The target is a heavy-metal-associated domain-containing protein from Chloroflexota.

Target sequence: MEAFMAQAITHDITVLAKAIHCAGCEARIQSVLIKMPGVQDVKADHKTQKISLTLDSENSSIQELKEKLEDLGYSTE

Starting minibinder sequence: MSEELKEALIALAEFMKKNLADPEIGKKIIELVEKGDEEALIEFLKENFDEEFVEFLEELVEENRENESPETIGKIKFALKFIRELLESN

The two are predicted to dock like this:
Amino acid sequence: MEAFMAQAITHDITVLAKAIHCAGCEARIQSVLIKMPGVQDVKADHKTQKISLTLDSENSSIQELKEKLEDLGYSTE
Amino acid sequence: MSEELKEALIALAEFMKKNLADPEIGKKIIELVEKGDEEALIEFLKENFDEEFVEFLEELVEENRENESPETIGKIKFALKFIRELLESN
């Protein structure tokens, strides 16, 4: 479980269609995504439209994270 | 601003600090209420809340209802109603 093969990685997702507008939008995104499997940290930034994720590569899924963002109304690249 | 509203906003801010990943919005609300800078507080609320965030907080309150006293829940809901009305006034 605590295998030395698991490592934290950083992955950025850019939001396209529904712009992140304010600190409240950032807080909502961060609070929702932090609960998903393998997510160790989330920073959403309305100035850059980027969501920066720190992930446990063995227990996380970028596809599922993008799908969750779509559910929240954010199109991604 | 009434004392009742100030107390409600503090209750909301403390709830936000406890239950959101980033405590900065709640910290700023408390700072502005304690400074008595009502104009800055209203501007901050309008700039940093939107309808989706208010709805998210309302849902979060219901998920955490058992962790707060009924009085505190009432204050949080009163504050959220106030913010919702601010947003509707544009």
């Amino acid at each position: 479980m605590e295998a030395f093969m698991a490592q934290a990685i950083t992955h950025d997702i850019t939001v396209l269609a529904k712009a992140i507008h304010c600190a409240g939008c950032e807080a909502r995104i961060q609070s929702v995504l932090i609960k998903m499997p393998g997510v160790q940290d989330v920073k959403a930034d309305h100035k850059t439209q980027k969501i920066s994720l720190t992930l446990d590569s063995e227990n996380s899924s970028i596809q599922e994270l993008k799908e969750k963002l779509e559910d929240l109304g954010y199109s991604t690249e | 601003m009434s004392e009742e509203l100030k107390e409600a906003l503090i209750a909301l801010a403390e709830f936000m600090k406890k239950n959101l990943a980033d405590p900065e919005i709640g910290k700023k609300i408390i700072e502005l209420v304690e400074k008595g800078d009502e104009e800055a507080l209203i501007e901050f609320l309008k700039e940093n809340f939107d309808e989706e965030f208010v709805e998210f907080l309302e849902e979060l309150v219901e998920e955490n209802r058992e962790n707060e006293s009924p009085e505190t829940i009432g204050k949080i809901k009163f504050a959220l109603k106030f913010i919702r009305e601010l947003l509707e006034s544009n």

Every structure and effect on binding here is a computed estimate, not a measurement.

Bearing the A21F substitution, the binder is predicted to bind the target more strongly. A21, in a binder loop, offers just a backbone hydrogen bond to target S31. Phenylalanine keeps that bond and lays its ring against target Q30, I34, D41 and V42, probably burying surface that a methyl group cannot reach. This mutant becomes our baseline, the design we edit and compare against.

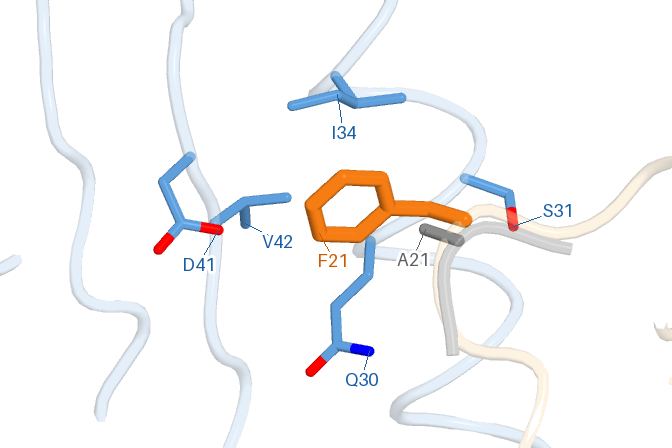
A21F beside target Q30, S31, I34, D41 and V42, with the old side chain gray, the new one orange and target residues blue. Only one of the repeated predictions is pictured each time, with dashes for its possible hydrogen bonds; the description keeps to bonds found in a majority of the models.

Following E52H, the modelled complex is more stable. Surprisingly, this trades a salt bridge between the binder's fourth helix and target R28 for a glancing contact. Elsewhere, binder D50 settles against target C22, while F21 loses its packing on target D41. These shifts offer no clear explanation for the gain, but H52 joins the baseline.

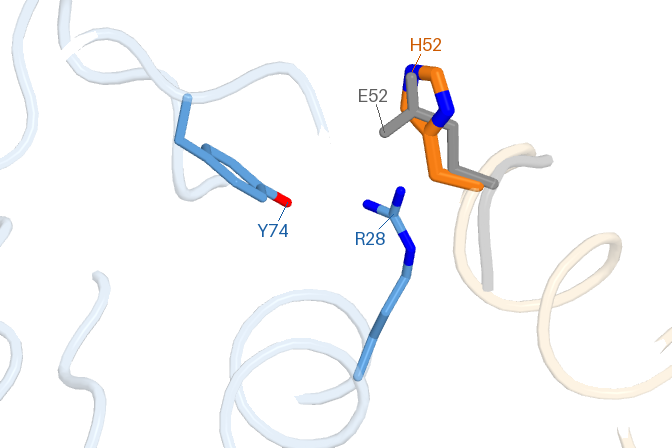
E52H with target R28 and Y74.

Our model suggests that I25L/K28Q enhances recognition of the target. Both positions lie in the binder's second helix. Leucine rests on target A23 just as isoleucine does, and neither side chain at binder position 28 makes lasting contact. We cannot say which substitution helps, and we carry both forward.

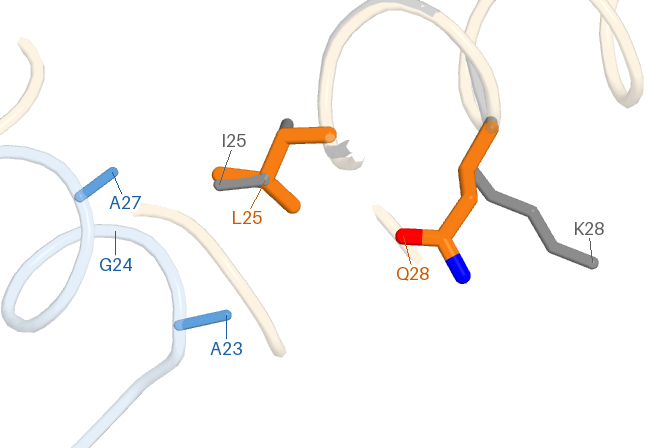
I25L/K28Q with target A23, G24 and A27.

In silico, L25G/F53S should sharply lower affinity, and no reliable binding pose emerges. In the baseline, L25 covers target A23, and F53, from the fourth helix, covers target G24 and A27. Such small target residues leave a shallow surface, so the binder presumably has to supply the nonpolar bulk. This mutant strips it from two places at once, and we keep the baseline.

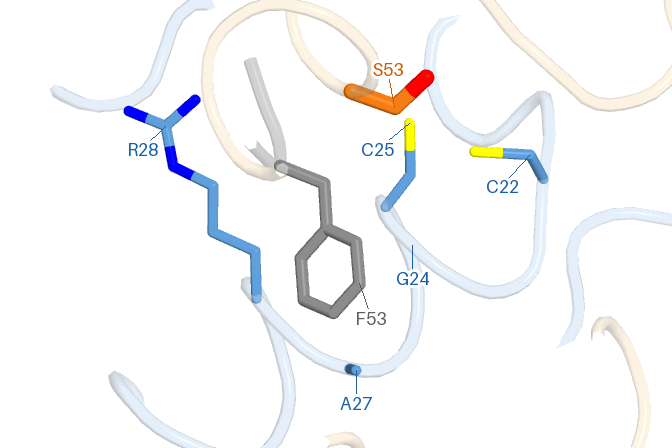
F53S with target C22, G24, C25, A27 and R28.

If H52Y/F56M is made, binding is likely to be much poorer. Tyrosine lies against target R28, as H52 does in the current baseline. Along the same helix, F56 spans target R28, S31 and V32, whereas methionine reaches only R28. The missing ring is a plausible cause, though tyrosine may share responsibility. We retain neither.

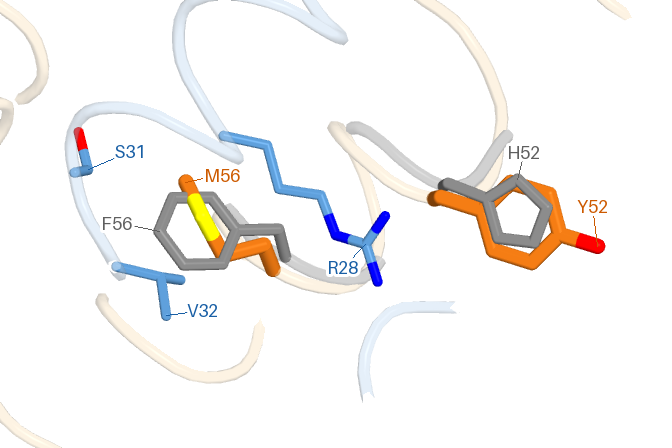
H52Y/F56M with target R28, S31 and V32.

Bearing D22M, the binder is expected to bind far less strongly. Either side chain at this loop position only grazes target Q30, but the neighbouring binder F21 loses contact with target V42. Perhaps aspartate helps hold the loop in a shape that seats the ring. D22 stays.

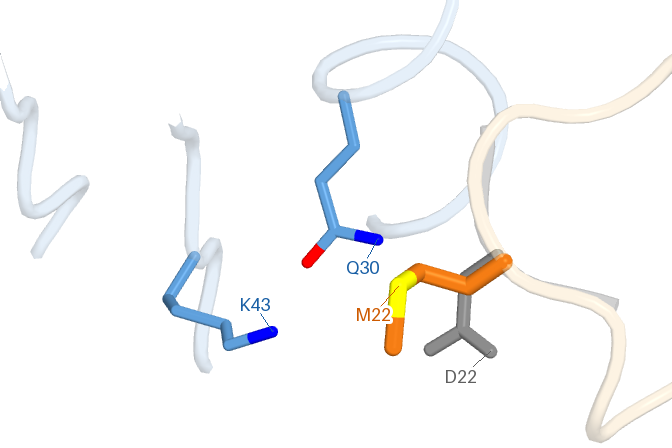
D22M with target Q30 and K43.

Following F21L/F56T, the predicted complex is much less stable, with no trustworthy pose. Two binder rings go together: one covering target Q30, I34, D41 and V42, the other target R28, S31 and V32. Smaller side chains probably cannot fill these patches, although we cannot divide the loss between them. The baseline stands.

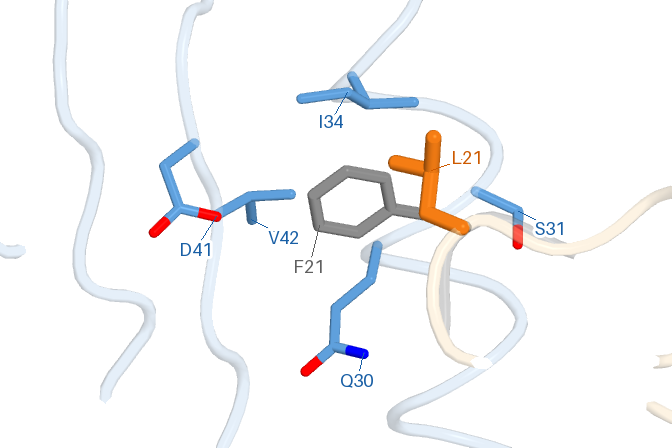
F21L, laid onto the earlier design's pose, with target Q30, S31, I34, D41 and V42.

Our model suggests that H52Q has little effect on recognition. Glutamine lies along target R28 much as histidine does, so this contact seems not to require a ring. With nothing gained, we keep H52.

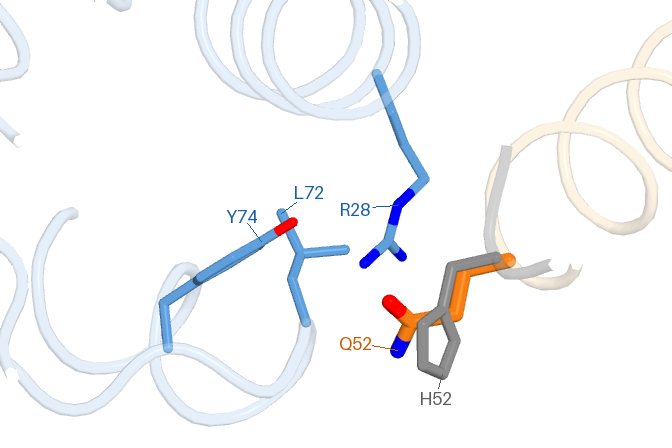
H52Q with target R28, L72 and Y74.

In silico, L25Y should greatly lower affinity. The leucine that sits on target A23 gives way to a larger, rigid ring with a polar tip, and the binder finds no dependable pose. The space here may be too tight for tyrosine, so leucine remains.

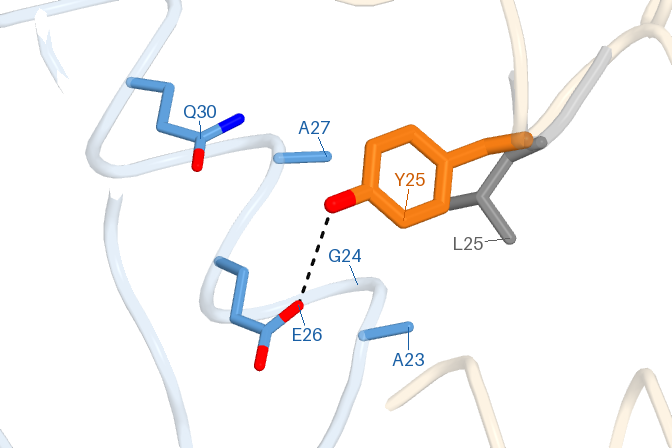
L25Y with target A23, G24, E26, A27 and Q30.

If F21L/D22K is made, binding is likely to be far poorer. Leucine still meets target Q30 and I34, but loses the packing on D41 and V42 and the backbone bond to S31. Lysine merely brushes target Q30, D41 and V42, and binder F56 slips off target V32. Either loop substitution could be responsible, and both are dropped.

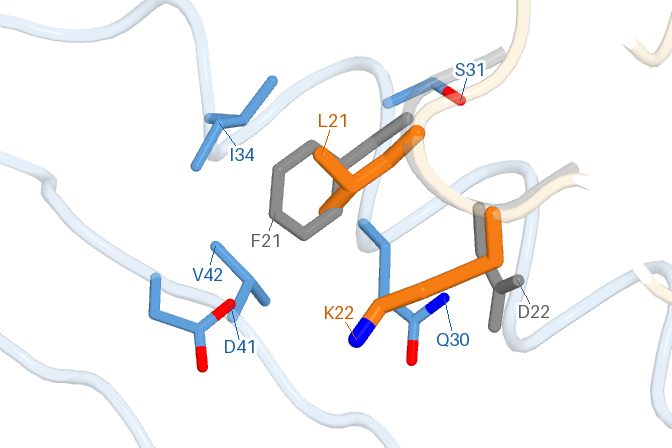
F21L/D22K with target Q30, S31, I34, D41 and V42.

Bearing F21Y/E47D, the binder is predicted to bind more strongly. Tyrosine preserves all of phenylalanine's contacts and adds a hydrogen bond to target D41, as suits a hydroxyl beside an acidic residue. In the third helix, binder position 47 only skims target C22, before and after. The new bond is an attractive explanation, but the substitutions are not tested apart. Both enter the baseline.

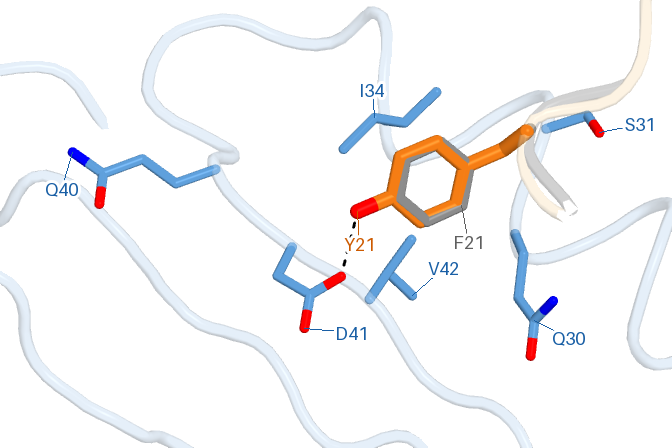
F21Y with target Q30, S31, I34, Q40, D41 and V42.

Following F56Q, the computed complex is far less stable. Like methionine earlier, glutamine holds on to target R28 but gives up S31 and V32. This time the substitution stands alone, which strengthens the inference that the patch needs a broad ring. We keep F56.

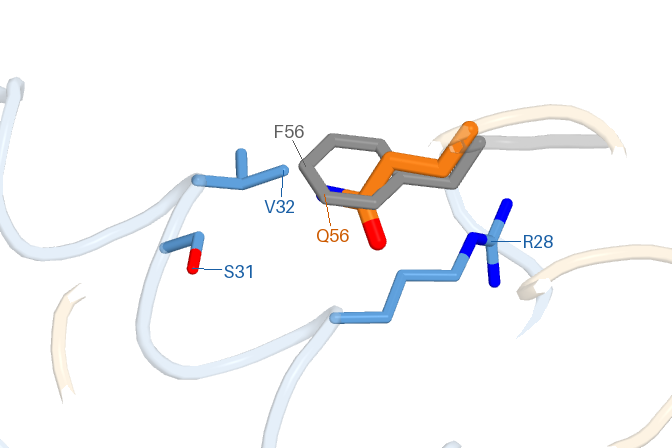
F56Q with target R28, S31 and V32.

Our model suggests that L20F/L25K severely hinders recognition, leaving no convincing pose. Binder L20, in the loop, lightly touches target A27 and S31, and L25 rests on target A23. A ring might crowd the first site, or a charge might be poorly accommodated at the second. Both leucines stay.

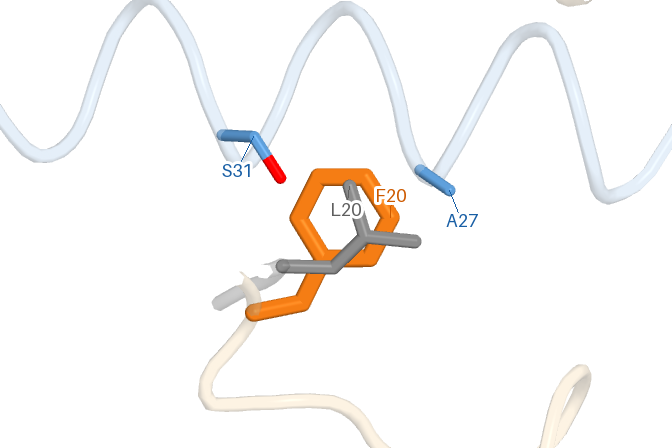
L20F, laid onto the earlier design's pose, with target A27 and S31.

In silico, L60F should lower affinity. Both leucine and phenylalanine make only a faint contact from the fourth helix to target K35. The added bulk buys no new packing, and the contacts do not explain the loss. We leave L60 in place.

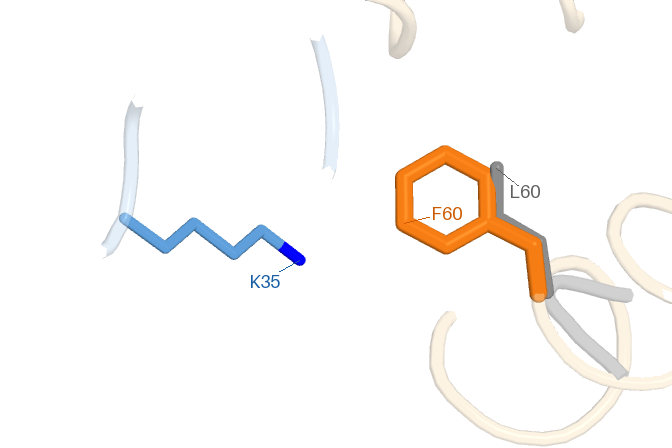
L60F with target K35.

If H52E is made, binding is likely to be poorer. The restored glutamate packs against target R28, as histidine does, and also forms a salt bridge with target K18. That looks appealing, but charge pairs may not repay the cost of shedding their surrounding water. The result agrees with the earlier exchange in the opposite direction, and H52 remains.

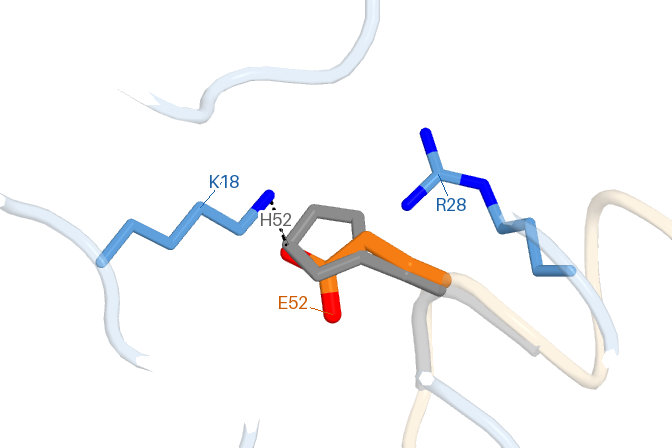
H52E with target K18 and R28.

Bearing L20E/Y21V, the binder is expected to bind much less strongly and has no credible pose. Glutamate puts a charge where leucine grazes target A27 and S31. Valine lacks both the reach of tyrosine across target Q30, I34, D41 and V42 and its hydroxyl. Either could undo the loop's fit, and we adopt neither.

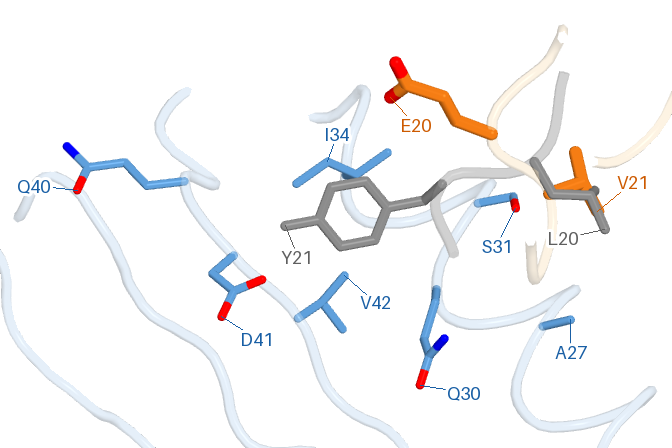
L20E/Y21V, laid onto the earlier design's pose, with target A27, Q30, S31, I34, Q40, D41 and V42.

Following H52E/E58I, the modelled complex is less stable. Where histidine simply leans on target R28, glutamate now forms salt bridges with both K18 and R28. Binder position 58, also in the fourth helix, has no persistent target contact in either form. The loss resembles that from H52E alone, so the baseline is unchanged.

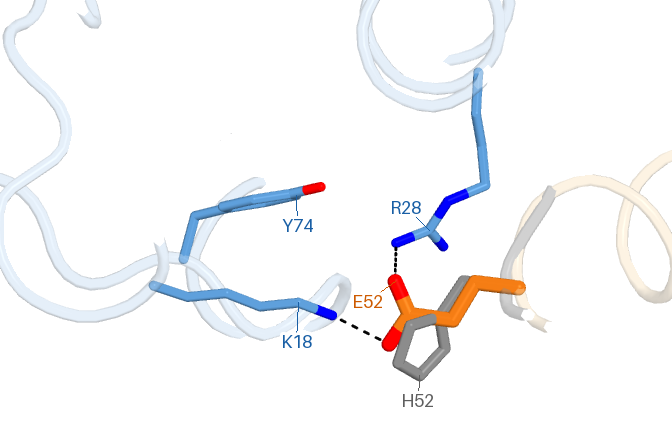
H52E with target K18, R28 and Y74.

Our model suggests that F56Y leaves recognition about the same. Tyrosine covers target R28, S31 and V32 just as phenylalanine does. The ring appears to be what matters, since the hydroxyl adds no hydrogen bond to the target here. We stay with F56.

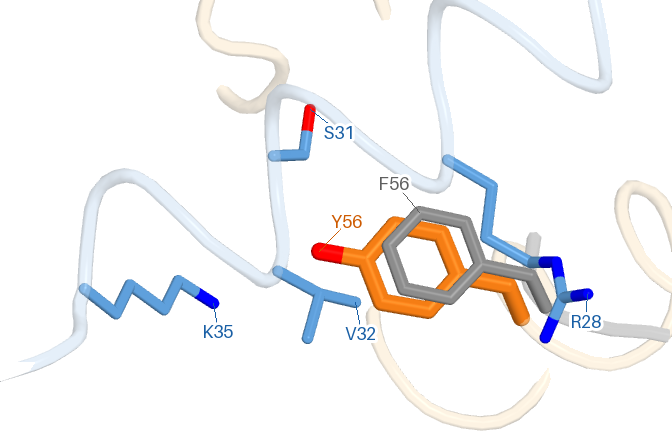
F56Y with target R28, S31, V32 and K35.

In silico, L20R/L60Q should markedly lower affinity, and no pose can be assigned with confidence. The two leucines touch the target only lightly, L20 at A27 and S31, and L60 at K35. Their polar replacements might disturb the binder's own packing, but those slight contacts do not settle the question. Neither is kept.

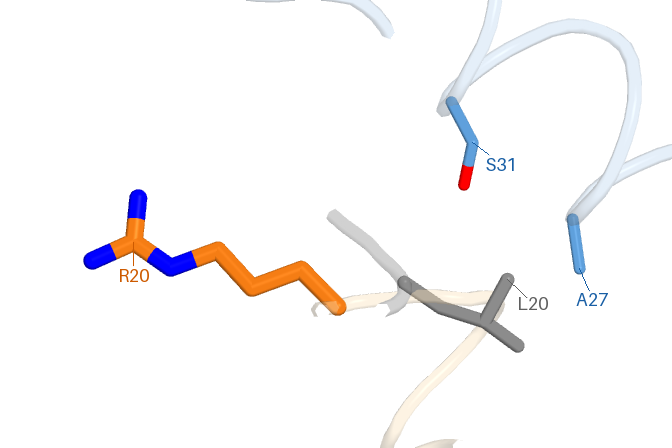
L20R, laid onto the earlier design's pose, with target A27 and S31.

The best design overall therefore carries A21Y/I25L/K28Q/E47D/E52H. It has a confidently modelled interface and is predicted to bind far better than the starting design.

Final sequence: MSEELKEALIALAEFMKKNLYDPELGKQIIELVEKGDEEALIEFLKDNFDEHFVEFLEELVEENRENESPETIGKIKFALKFIRELLESN

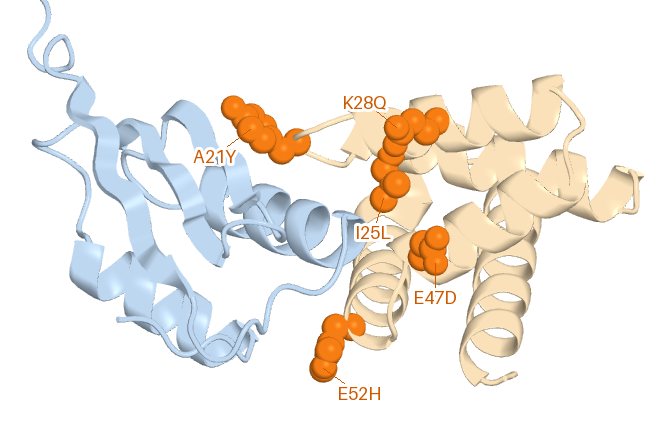
The whole final complex, with the target pale blue, the binder pale orange and side chains that differ from the start as orange spheres.

So what does this target want? The predictions favor aromatic rings at two binder positions. At 21, the ring covers target Q30, I34, D41 and V42 while the backbone bonds to S31, and tyrosine can add a bond to D41. At 56, either phenylalanine or tyrosine spans target R28, S31 and V32.

Over the small target residues A23, G24 and A27, they favor a medium-sized aliphatic side chain at binder position 25, alongside F53, which is changed only in combination. Binder N48, never varied, also rests on A23 and makes a backbone hydrogen bond to G24. Against target R28, histidine or glutamine at binder position 52 is preferred to glutamate, despite the salt bridges glutamate can form.

The predictions argue against giving up the rings at binder positions 21 and 56, and against tyrosine at 25, methionine at 22 or phenylalanine at 60. They also counsel keeping L20, although it is only ever replaced alongside another residue. Even a position that hardly touches the target may not be free to change.